# Shaping an antibody Fv against a bacterial acetyltransferase

The surface covered by the binder was a patch of loops on an acetyltransferase from a Chitinophagaceae bacterium. The binder was an antibody Fv, with VH and VL each numbered sequentially along its own chain. All structures and outcomes described here were computed, and none was measured.

Target: MIAANVTINPLAFIATGAICNTGCIVEHECAVGEFAHIGPGAVLCGNVKVGAGSFVGANAVIRQGVTIGNNAMIGAGAVVVKDVADGVTVVGVPAK

Starting Fv: VH: EVQLVQSGAEVKKPGASVKVSCKASGYTSTNKYMHWVRQAPGQGLEWMGRINTDSGDTNYAQKFQGRVTMTRDTSISTAYMELSRLRSDDTAVYYCARDELVYWGQGTLVTVSS VL: QSVLTQPPSVSEAPRQRVTISCSGSSSNIGKKPVHWYQQLPGKAPKLLIYYDNLRPAGVSDRFSGSKSGTSASLAISGLQSEDEADYYCAAYDTSSDTVVFGGGTKLTVL

Each step made a pair of edits to the parent, the best design up to that point, and was judged against it.

## The light-chain loops and CDR-H3

Step 1 combined VL P33->K in CDR-L1 with VL T94->I in CDR-L3, and the variant was predicted to bind worse. Neither original residue had a consistent contact with the target. The variant could not be placed reliably, so the contacts offered no explanation, and the starting design remained the parent.

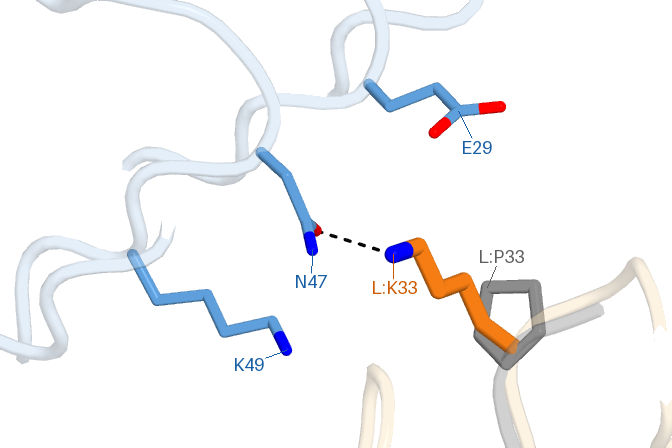
VL P33->K near target E29, N47 and K49, with the old side chain in gray, the new one in orange and the target's residues in blue. The close-ups each come from a single predicted structure, whose polar contacts are dashed; only those that persist from model to model count as bonds in the text.

In step 2, VH E100->H in CDR-H3 and VL D52->G in CDR-L2 were predicted to weaken binding, and both were dropped. VH E100 had made no lasting contact, whereas VL D52 had formed a salt bridge with target K49. Glycine has no charge to offer that lysine, a plausible cause of the decline, although the variant's position on the target was uncertain.

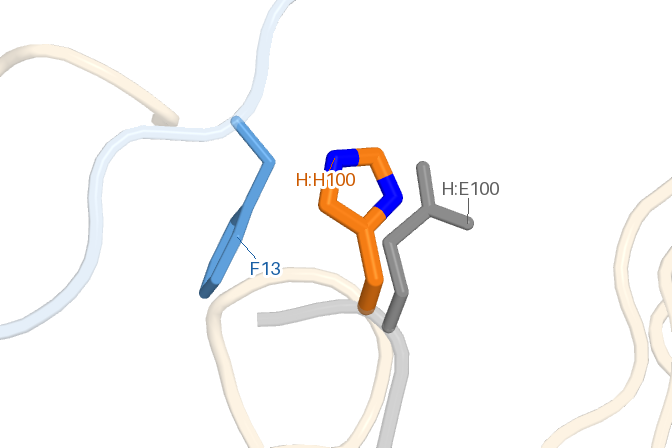
VH E100->H beside target F13.

Step 3 paired VH Y103->R in CDR-H3 with VL R55->Y in CDR-L2. It came out behind in the prediction and was discarded. VH Y103 had rested against target T16 and hydrogen-bonded to its backbone. VL R55 had formed a salt bridge with target D86 while its own backbone bonded to target N70. No dependable model emerged, but a neutral tyrosine could not have replaced the arginine's charge pairing.

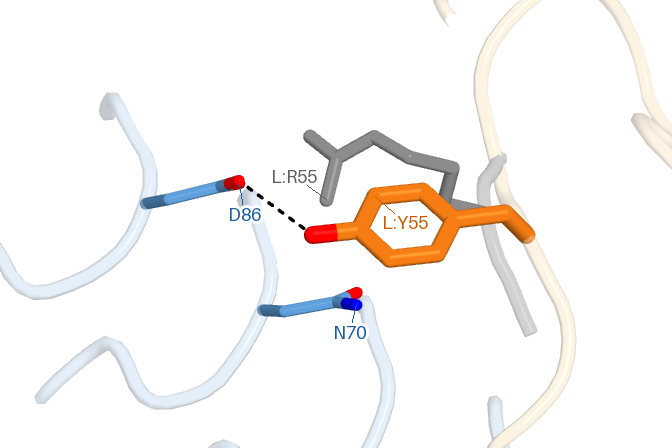
VL R55->Y with target N70 and D86.

## The heavy-chain side of the interface

For step 4, VH T30->L in CDR-H1 with VL N53->T in CDR-L2, predicted binding was about unchanged. VH residue 30 traded a hydrogen bond to the backbone of target A12 for nonpolar contact with target I8. VL residue 53 lost its hydrogen bond to target T67 and only grazed that residue and K49. Elsewhere, VH Y27 settled against target T16 and VL Y51 against target K49. The added packing may have offset the lost hydrogen bonds, and the parent stayed as it was.

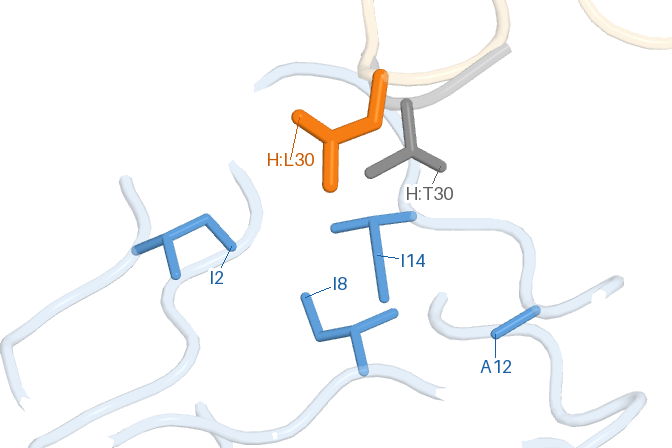
VH T30->L among target I2, I8, A12 and I14.

Step 5 introduced VH E100->R in CDR-H3 and VL N28->D in CDR-L1, and the predicted effect was positive. Where the glutamate had found no regular partner, the longer arginine donated a hydrogen bond to the backbone of target L11. VL residue 28 had no stable contact before or after, and VL L54 lost its packing against target A31. The new bond was the likeliest source of the gain, though the edits were not tested separately. This variant became the parent.

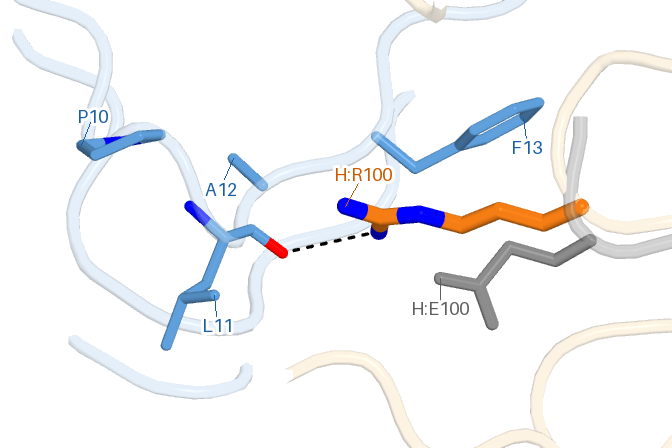
VH E100->R alongside target P10, L11, A12 and F13.

## CDR-L2 and its neighbours

With VH T30->E in CDR-H1 and VL L54->H in CDR-L2, the step 6 variant was expected to be a much weaker binder and was set aside. In this parent, VH T30 only brushed target I2 and I14, while VL L54 lay against target K49. The variant's binding mode was unresolved. A charge near the isoleucines, or a polar ring against the lysine's hydrocarbon stem, could each have been a poor match.

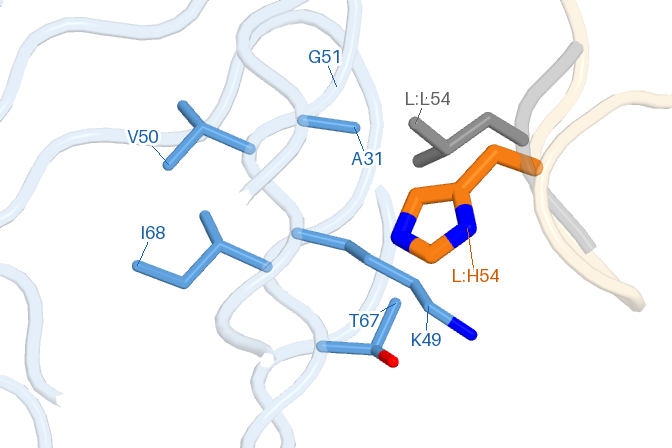
VL L54->H, laid onto the parent's pose, with target A31, K49, V50 and T67.

Step 7 made both edits in CDR-L2, VL Y51->A and VL L54->Q, and fell far behind in the prediction. VL Y51 had pressed against target F13 and A31, with a backbone hydrogen bond to target K49. Alanine removed the ring, and glutamine put a polar group where leucine had met K49. Lost nonpolar contact was a reasonable inference, though no trustworthy placement supported it. Neither edit was kept.

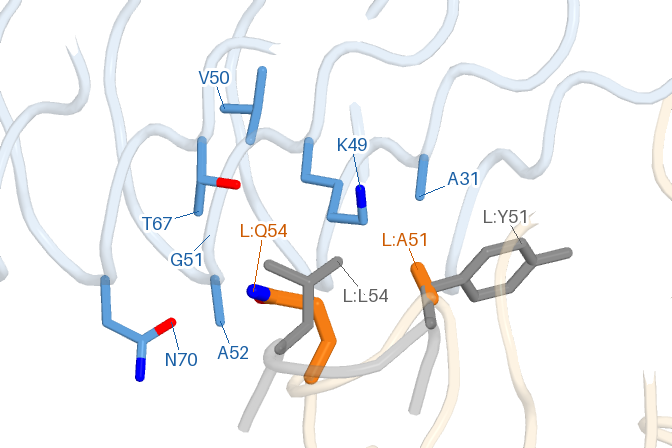
VL Y51->A and VL L54->Q near target A31, K49, V50 and T67.

VL L54->V and VL R55->A, adjacent in CDR-L2, made up step 8 and were predicted to weaken binding sharply. Valine was still hydrophobic but had less reach toward target K49, and alanine could not pair with target D86. The model did not settle on a clear complex, leaving the share of each edit unknown, and the parent was retained.

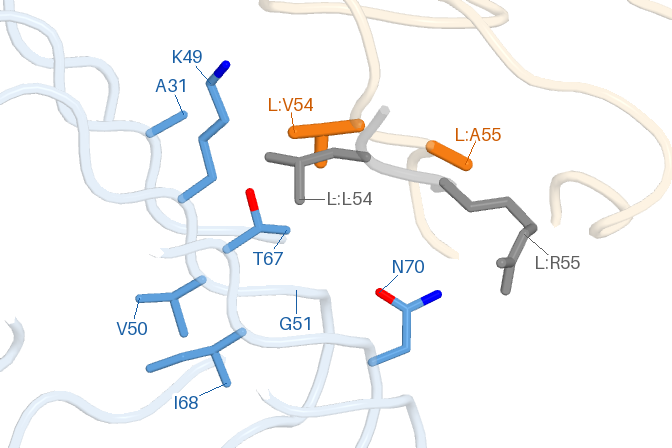
VL L54->V and VL R55->A with target K49, T67 and N70.

In step 9, VH Y103->S in CDR-H3 together with VL Y51->I in CDR-L2 gave a variant predicted to bind far worse, which was not carried forward. The VH tyrosine had leaned on target T16, and the VL tyrosine on target F13 and A31. Serine was much smaller, and isoleucine, though nonpolar, lacked a flat aromatic face. Either loss could have mattered, since the new contacts could not be established.

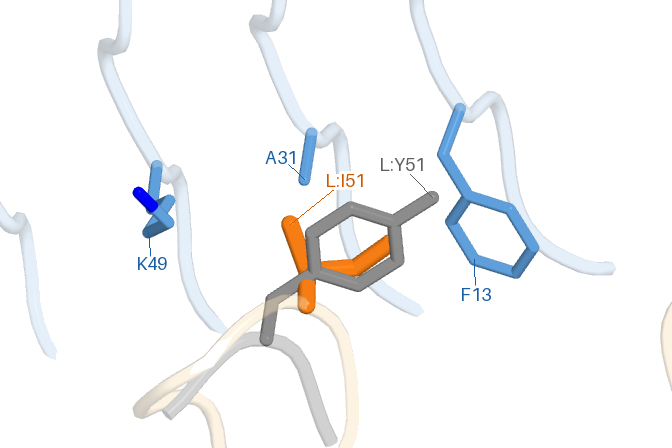
VL Y51->I beside target F13, A31 and K49.

Step 10 joined VL Y50->P, in the framework just before CDR-L2, to VL P56->G within the loop. The predicted effect was strongly negative, and the pair was rejected. VL Y50 had only skimmed target A15, G33 and E34, and VL P56 had skimmed E34, so lost contacts explained little. The variant had no reliable fit to the target, perhaps because adding a proline and a flexible glycine disturbed the loop's shape.

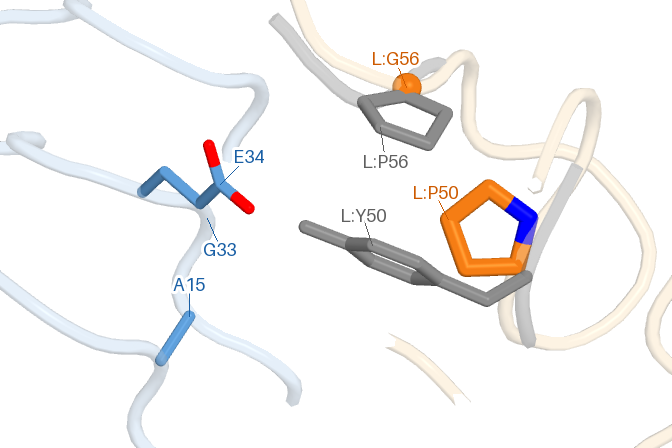
VL Y50->P and VL P56->G near target A15, G33 and E34.

The CDR-L2 edits of step 11, VL R55->P and VL P56->L, were expected to make a far weaker binder and were also dropped. Proline at VL 55 had no charge for target D86, and its constrained backbone might have disrupted the hydrogen bond to target N70. VL P56 had made only marginal contact with target E34. With the variant's placement in doubt, these explanations remained tentative.

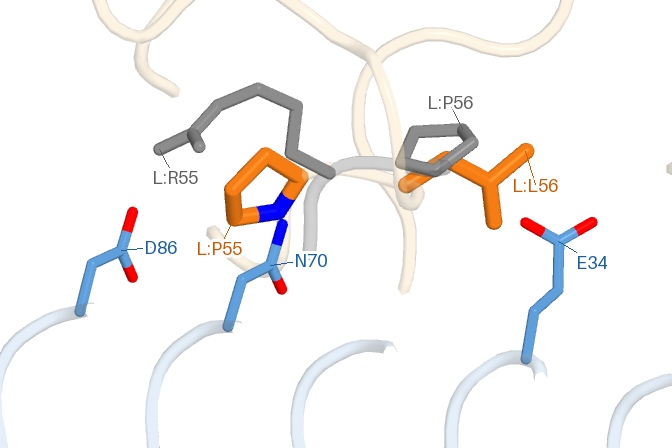
VL R55->P and VL P56->L, laid onto the parent's pose, with target E34, N70 and D86.

## Around target L11, F13 and E29

Step 12 returned to VL P33->K in CDR-L1 and VL T94->I in CDR-L3, and the pair came out ahead in the prediction. Unlike the proline, which had no persistent contact, VL K33 formed a salt bridge with target E29 and a hydrogen bond to target N47. VL T94 had just grazed target L11, whereas the more hydrophobic isoleucine nestled against L11 and E29. Both edits entered the parent.

The same pair had been predicted to weaken binding in step 1. The backgrounds differed only by VH E100->R and VL N28->D, suggesting that the new contacts depended on one or both of those earlier edits.

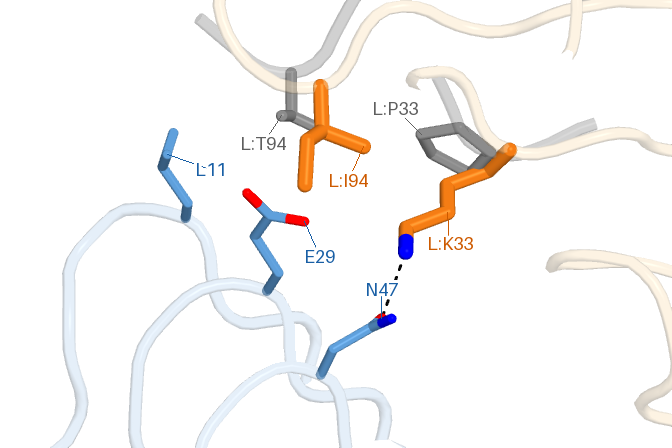
VL P33->K and VL T94->I with target L11, E29 and N47.

In step 13, VH V102->L in CDR-H3 and VL P56->A in CDR-L2 were predicted to strengthen binding, and both were carried forward. Leucine lay against target F13 as valine had, possibly fitting the ring better with its extra carbon. VL residue 56 went from light contact with target E34 and N70 to light contact with N70 alone. These small differences did not clearly account for the gain.

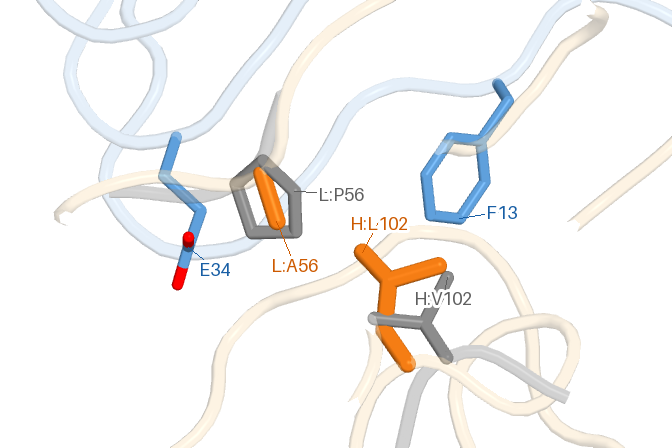
VH V102->L and VL P56->A near target F13 and E34.

Step 14 placed VL Y51->N and VL R55->T in CDR-L2, and the variant was predicted to bind much worse. The tyrosine had covered target F13, A31 and K49, and the arginine had paired with target D86. Small neutral polar side chains could supply neither the broad surface nor the charge, which probably explained the decline, although the modelled complex was unreliable. The parent was unchanged.

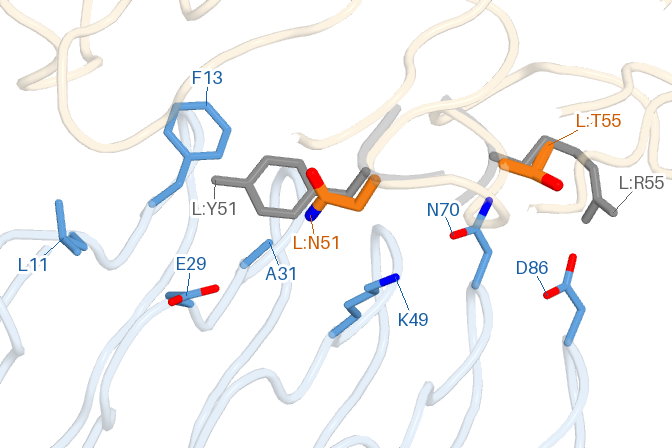
VL Y51->N and VL R55->T, laid onto the parent's pose, with target F13, A31, K49, N70 and D86.

Step 15 combined VH R100->P in CDR-H3 with VL S95->R in CDR-L3, yielding what was expected to be a stronger binder. Proline gave up the arginine's hydrogen bond to the backbone of target L11 but preserved its packing against target F13. VL S95 had made only glancing contact with L11, whereas VL R95 lay along it and formed a salt bridge with target E29. VH Y103 also gained contact with target E34, and VL N53 a hydrogen bond to target T67. Together these additions apparently outweighed the lost bond, and both edits were kept.

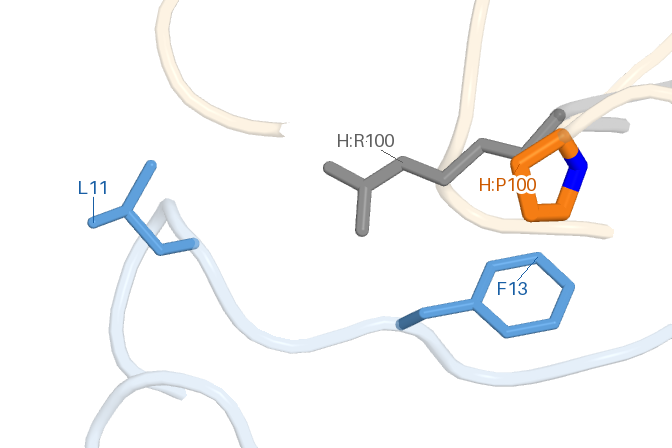
VH R100->P beside target L11 and F13.

## The assembled interface

The step 15 variant was the best design overall, predicted to bind far better than the start and modelled with a confident interface. It differed from the start by VH E100->P and V102->L, and by VL N28->D, P33->K, P56->A, T94->I and S95->R.

Final Fv: VH: EVQLVQSGAEVKKPGASVKVSCKASGYTSTNKYMHWVRQAPGQGLEWMGRINTDSGDTNYAQKFQGRVTMTRDTSISTAYMELSRLRSDDTAVYYCARDPLLYWGQGTLVTVSS VL: QSVLTQPPSVSEAPRQRVTISCSGSSSDIGKKKVHWYQQLPGKAPKLLIYYDNLRAAGVSDRFSGSKSGTSASLAISGLQSEDEADYYCAAYDIRSDTVVFGGGTKLTVL

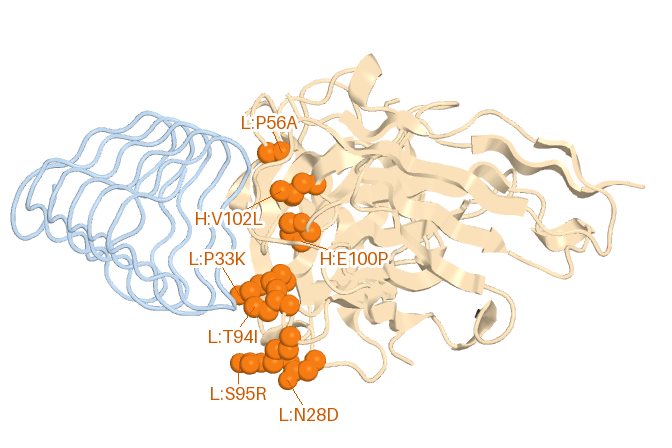
The whole final complex, with the target in pale blue, the binder in pale orange and side chains that differ from the start as orange spheres.

## What the predictions favored

The predictions favored largely nonpolar packing around target F13, supplied by VH P100 and L102 and the aromatic VL Y51, with VH N31 and D99 also against the ring. Target L11 suited the hydrophobic VL I94 and the long stem of VL R95. Along target I14 to G17, VH T28, S29 and T30 provided small polar groups for hydrogen bonds, while VH Y103 bonded to target E34.

Complementary charges completed the interface: basic VL K33 and R95 for target E29, acidic VL D52 for target K49, and basic VL R55 for target D86. VL L54 added nonpolar contact with K49, and VL N53 hydrogen-bonded to K49 and T67.

The predictions argued against shrinking VL Y51, replacing VL L54 with a shorter or polar residue, neutralizing VL D52 or R55, or putting proline at VL 50 or 55. Every variant altered at these positions fell behind, although paired edits left individual blame uncertain. The favored approach was to preserve that part of the light chain and add contacts around target L11, F13 and E29, judging each edit in the context of its parent.